The target is the putative tyrosine-protein phosphatase OCA1 from Mycosarcoma maydis: MLVPPPNYGMVEENFYRSGQPDQLNFPFLEKLGLKSVIWLAPEEPEPGFLDFCVDQNIELHHLGVLYSTNAWDPITEEVVLQALHLLVQPATYPVLVMCNLGRHRTGTVVGCFRKLQRWNLSAILEEYRRFVGGQKYRILNEQFIELFDEELVFGASY

The starting design is an 87-residue minibinder: SESREERYRRIVKEGRGEYIEALEEMQKKIGDKPGLSGEIEKAKKELDELKEEFLALPNINKRELDEYRDQAADIVEDFRLAVLALQ

Co-folded model of the target and the binder:
């Protein structure tokens, strides 16, 4: 039996999101054929997951340490931009984007990705809120998504 | 040696201090404002209640630890919003 990781979702073909997997979830992840993992929390993933990535030749991008070391701080623009720079490259796919619960940090990155796709804001925030579930919404994350300037992804040299 | 459950339980037990430090740092940045001391005491009380709630669980696995941290972060966020409203 294959068990998906917590809060698992398919953003698009070969583009997945979740909270941090544990050993029970590894057979499911193997079926996805992941090339890359983008880790958005400031702390390192659990050692078992790091070993899994090494065993599967998955490239782990630990972006959560950029400009923040505290779990309670909002995700920064620099982390979001680094994630989006990876997500616009075909070579990154198949890709899993994650944080501990797959809610707020992951939801902010996916929300900003939908801005690149020109989704209207109400659709973006509906998706964000759906993956947060019945938990408290973080208004500062929603404001971040609304105000995010997606043109920065293409002007990386600035 | 300490089991995983014992380690997670210790993190919940000891984690309050880091959140309190975060609140106090925000308080320093804004300075003395009417109502601020009430907001920080409310946040501290909520962090204490959250800690007691999670320590009362029979087991604290990785999921419970992550839920504790997520809810503690919500309390810090509420305080951050209250600080912004006083500016």
């Amino acid at each position: 039996m294959l068990v998906p990781p917590p809060n698992y979702g398919m953003v698009e073909e070969n583009f997945y999101r979740s909270g941090q997997p544990d050993q029970l979830n590894f057979p499911f992840l193997e079926k996805l054929g992941l090339k890359s993992v983008i880790w958005l929390a400031p702390e390192e993933p659990e050692p078992g997951f790091l070993d899994f990535c090494v065993d599967q030749n998955i490239e782990l991008h630990h972006l959560g340490v950029l400009y923040s070391t505290n779990a309670w701080d909002p995700i920064t623009e620099e982390v979001v931009l680094q994630a989006l720079h990876l997500l616009v490259q075909p070579a990154t796919y198949p890709v899993l984007v994650m944080c501990n619960l797959g809610r707020h940090r992951t939801g902010t990155v996916v929300g900003c990705f939908r801005k690149l796709q020109r989704w209207n804001l109400s659709a973006i925030l509906e998706e964000y809120r759906r993956f947060v579930g019945g938990q408290k919404y973080r208004i500062l994350n929603e404001q971040f998504i609304e105000l995010f300037d997606e043109e920065l992804v293409f002007g990386a040299s600035y | 040696s300490e089991s995983r459950e014992e380690r997670y339980r210790r993190i919940v037990k000891e984690g309050r201090g880091e959140y309190i430090e975060a609140l106090e740092e925000m308080q320093k940045k804004i300075g003395d404002k009417p109502g601020l001391s009430g907001e920080i005491e409310k946040a501290k009380k909520e962090l204490d209640e959250l800690k007691e709630e999670f320590l009362a669980l029979p087991n604290i696995n990785k999921r419970e630890l992550d839920e504790y941290r997520d809810q503690a972060a919500d309390i810090v966020e509420d305080f951050r919003l209250a600080v912004l409203a006083l500016q």

All structures and binding effects here are computed, not observed. The site on the target combines W72, a basic patch (R103, R105, K136, R138) beside N100 and L101, and an acidic loop (E43, E44, E46). The binder lays helix 3 across it, while helix 1 helps enclose target W72. Each mutant is compared with the parent sequence, the best design so far.

The first mutant is Y19F+D66S. Binder Y19 rests against target W72, and binder D66 against target N100 and L101. Upon these edits, the complex is predicted to form far less readily. No reliable pose emerges, and the effects of losing the hydroxyl and the carboxylate cannot be separated.

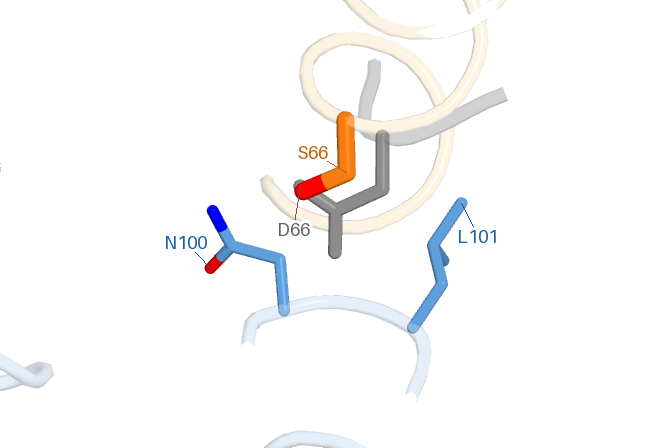
D66S beside target N100 and L101, with the old side chain gray, the new one orange and target residues blue. Dashes in these pictures mark polar contacts in a single prediction; the text goes by what most predictions agree on, which may be fewer bonds.

E18M+E67Y replaces binder E18, which touches target W72, and binder E67, which pairs with target R103. When it comes to this pair, predicted binding gets far worse. The binder has no dependable placement. Losing the salt bridge may contribute, though neither edit is isolated.

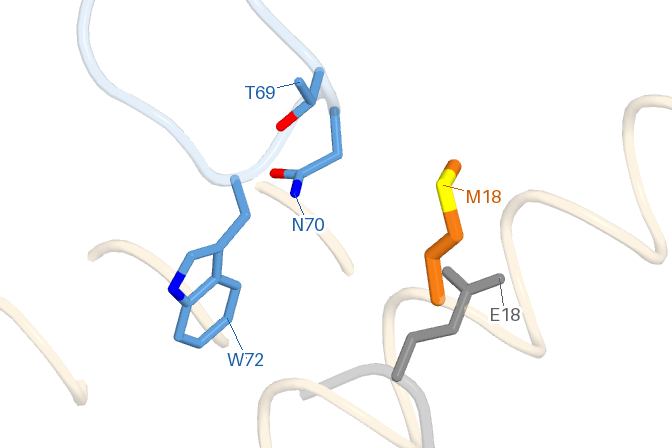
E18M with target T69, N70 and W72.

Y19F+A22R+A73E changes three binder residues that lie against target W72. With the parent sequence as the baseline, it sharply lowers predicted affinity. The pose is uncertain; long, charged side chains in place of two alanines may suit the indole ring poorly.

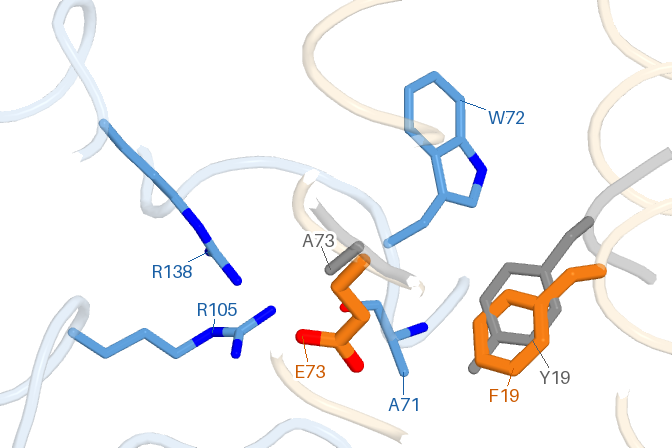
A73E and Y19F with target A71, W72, R105 and R138.

In K62N+L81E, the binder's old lysine touches target E46 and hydrogen-bonds to target N100, while its leucine meets target I139 and L140. Upon these edits, the modelled complex forms about as readily, and the parent sequence stays. Binder N62 keeps both partners and bonds to the backbone of target E44, but binder E81 makes no lasting contact. The pose shifts, trading the binder R80 salt bridge to target D73 for one from binder R4 to target E44, so gains and losses may cancel.

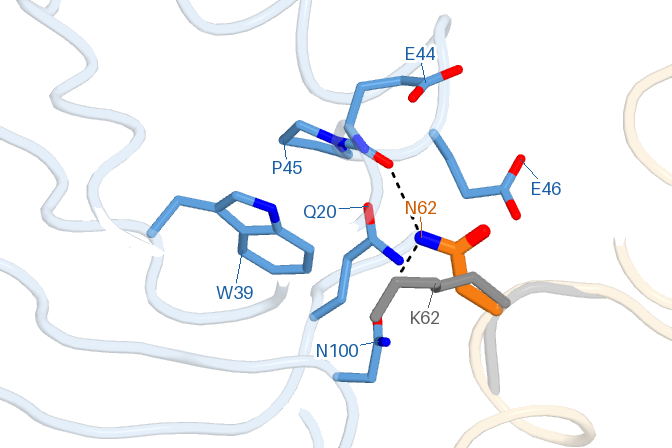
K62N, with the old binder laid onto the new pose, near target Q20, E44, E46 and N100.

A73I+L81M alters binder A73, against target W72, and binder L81, against target I139 and L140. For this mutant, predicted binding stays about where it was, and neither edit is kept. The isoleucine also reaches target A71 and R138, and the methionine retains the leucine's partners. Both hydrophobic replacements appear tolerated.

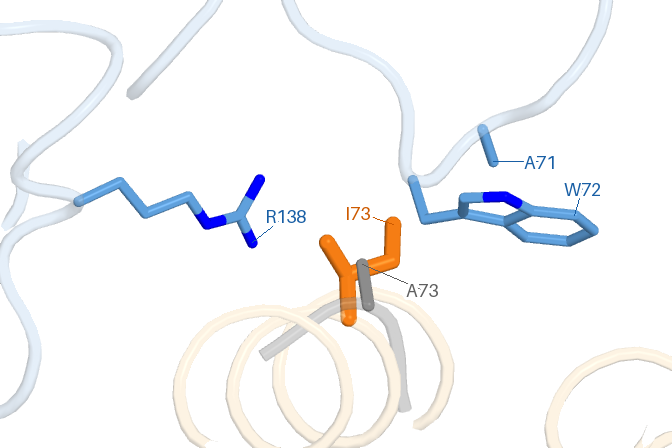
A73I with target A71, W72 and R138.

E18V alone replaces the binder glutamate that touches target W72. Relative to the parent sequence, it greatly lowers computed affinity. There is no trustworthy pose to explain why, although branched valine is a poor helix former and might unsettle helix 1.

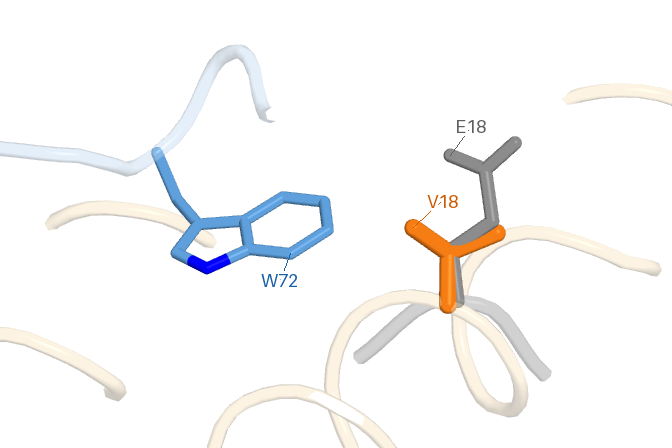
E18V with target W72.

A56K+K62S changes binder A56, which has no stable target contact, and binder K62, which meets target E46 and N100. Upon these edits, the complex is predicted to form more readily, and this becomes the parent sequence. In a shifted pose, binder S62 hydrogen-bonds to target Q20, E46 and N100, and binder R4 and Y8 reach the acidic loop. A shorter side chain may let the binder settle closer, though A56K could also contribute.

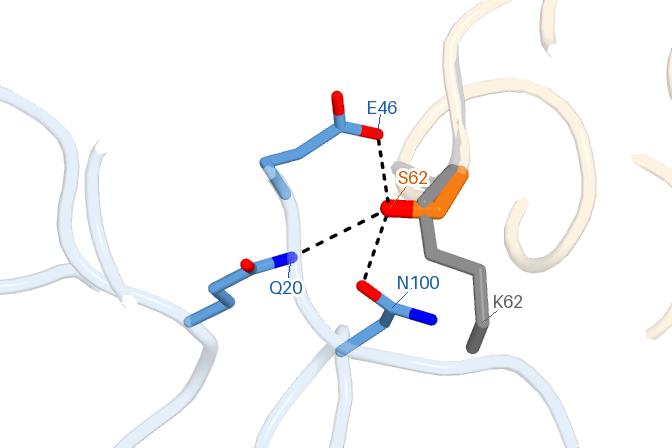
K62S, with the old binder laid onto the new pose, near target Q20, E46 and N100.

Y8N+R69Y edits two binder neighbors of target E43: Y8 leans on it, and R69 forms a salt bridge with it while lying near target A71 and R105. With this pair, modelled binding gets much worse. The pose shifts, the asparagine loses touch with the target, and the new tyrosine keeps only target A71. Releasing target E43 is a plausible cause.

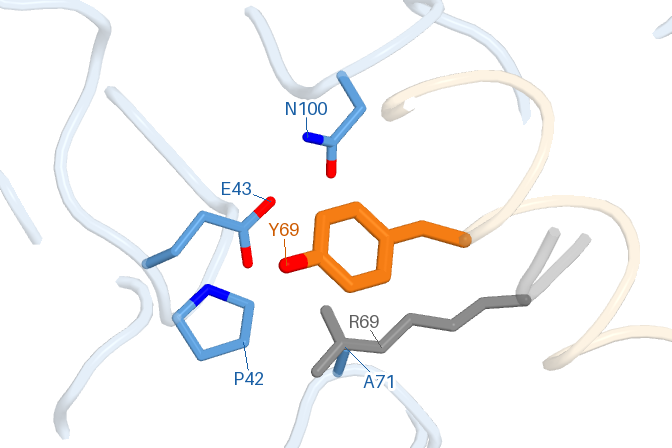
R69Y with target P42, E43, A71 and N100.

In S62N+R69Q+A73E, the binder's old serine bonds to target Q20, E46 and N100, its arginine pairs with target E43, and its alanine touches target W72. Against the parent sequence, the mutant steeply lowers expected affinity. No pose is reliable. Asparagine at binder position 62 appears in an earlier neutral mutant, so suspicion falls more on the lost salt bridge or the charge beside the tryptophan.

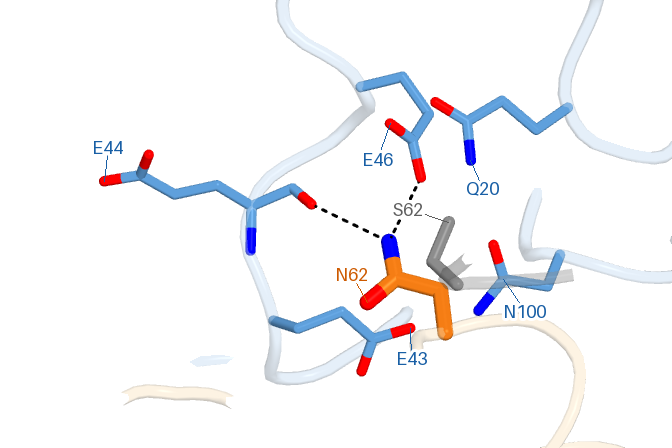
S62N with target Q20, E43, E44, E46 and N100.

P34A+N59D+S62Y replaces that same hydrogen-bonding serine and two binder loop residues without regular target partners. Upon these edits, the computed complex forms far less readily. Binder Y62 lies against target Q20, E46 and N100, but binder D66 loses its hydrogen bond to target N100, and binder E67 leaves target L101. The ring may crowd this spot, or the loop edits may disturb the fold.

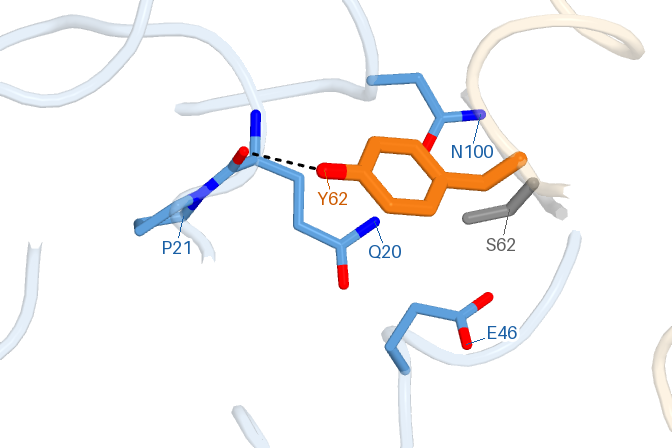
S62Y with target Q20, P21, E46 and N100.

D70Q changes a binder aspartate that forms salt bridges with target R103 and R138, hydrogen-bonds to target H104 and touches target L101. When it comes to this edit, predicted binding gets far worse. The binder cannot be placed with confidence. Glutamine is neutral and longer, so it probably cannot satisfy the two arginines.

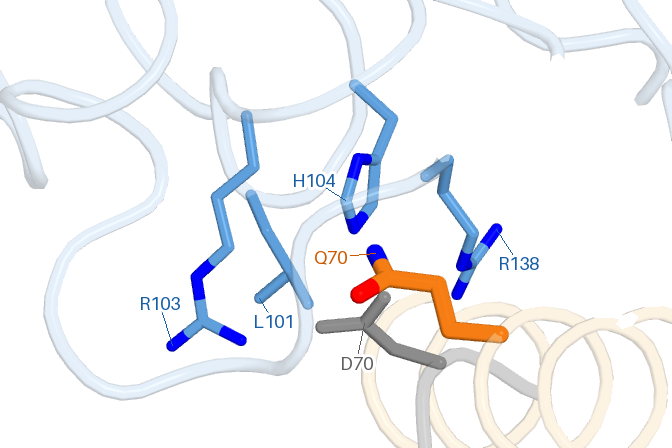
D70Q with target L101, R103, H104 and R138.

Y19F, now alone, removes the hydroxyl from the binder tyrosine against target W72. With the parent sequence as the baseline, it greatly raises predicted affinity and is carried forward. Binder F19 only grazes the tryptophan and binder E18 leaves it, while binder R4 gains target L50 and a salt bridge to target D51, and binder R7 meets target E44. The benefit may come from helix 1 reseating. The earlier losses with Y19F likely reflect its companion edits or the different parent sequence.

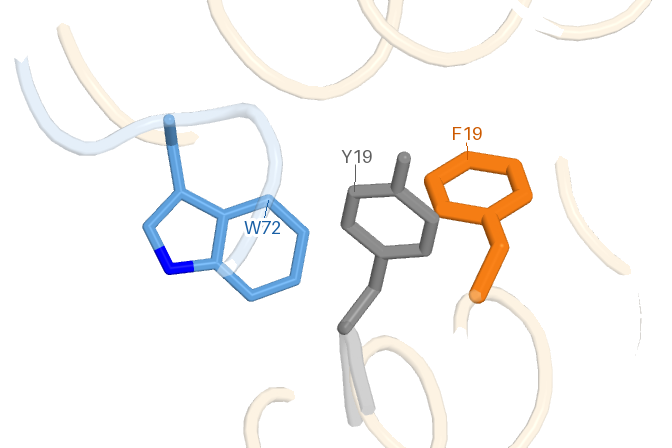
Y19F, with the old binder laid onto the new pose, beside target W72.

In A22Q+D32K+S62G, binder A22 touches target W72, binder D32 has no stable target partner, and binder S62 now bonds only to target N100. Upon these edits, the complex is expected to form more readily, and all three are kept. Binder Q22 lies against target N70 and W72 and hydrogen-bonds to the backbone of target A71, while binder G62 retains a backbone bond to target N100. The glutamine's added reach is a plausible reason, but it is not tested alone.

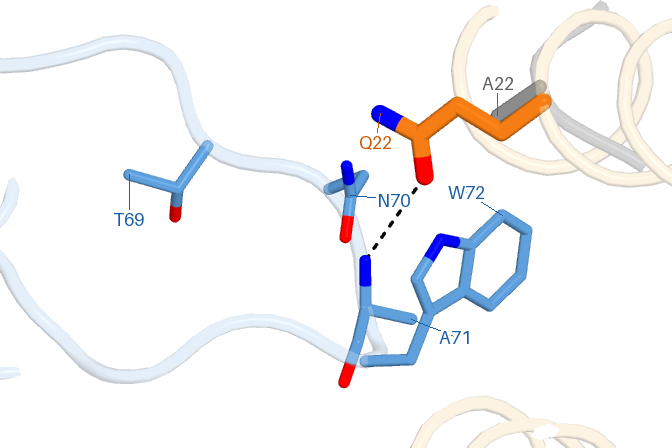
A22Q with target T69, N70, A71 and W72.

G62S restores serine where the binder glycine holds target N100 through its backbone. With this edit, predicted binding stays about where it was, so glycine remains. The serine adds a side-chain hydrogen bond to the same residue without evident benefit, suggesting that the previous gain owes more to A22Q or D32K.

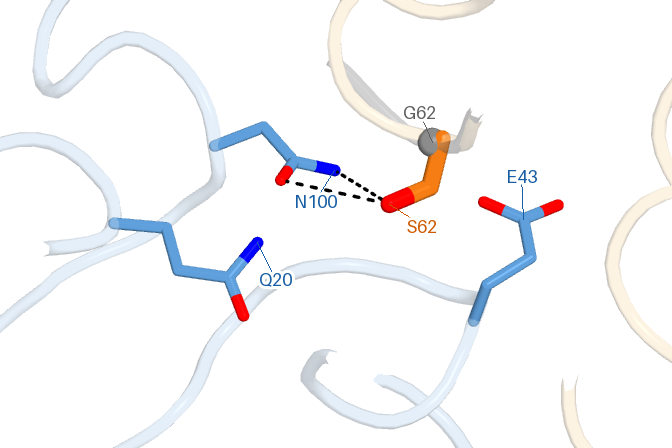
G62S with target Q20, E43 and N100.

The best design carries Y19F+A22Q+D32K+A56K+K62G and is predicted to bind far better than the start, with a confidently modelled interface: SESREERYRRIVKEGRGEFIEQLEEMQKKIGKKPGLSGEIEKAKKELDELKEEFLKLPNINGRELDEYRDQAADIVEDFRLAVLALQ

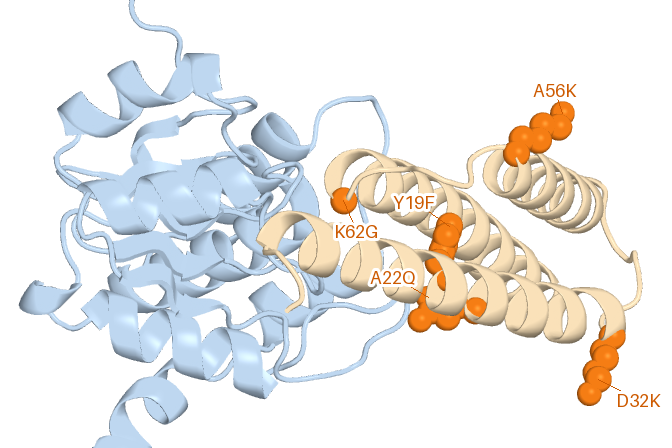
The final complex, with the target pale blue, the binder pale orange and side chains that differ from the start as orange spheres.

The predictions favor an acidic face on binder helix 3, with D66, E67, D70, D74 and D78 meeting the target's basic patch; the evidence is most direct for D70. They also favor binder arginines at 4, 7, 69 and 80, opposite target D51, E44, E43 and D73 respectively. Around target A71 and W72, the preferred binder has phenylalanine at 19, glutamine at 22 and a nonpolar residue at 73. Binder position 62 suits a small residue, serine or glycine, bonded to target N100.

In the binder, the predictions argue against glutamine at 70 and valine at 18. Less certainly, because these edits only come in combinations, they disfavor removing the charges at 66, 67 or 69, an aromatic ring at 62, and glutamate at 73.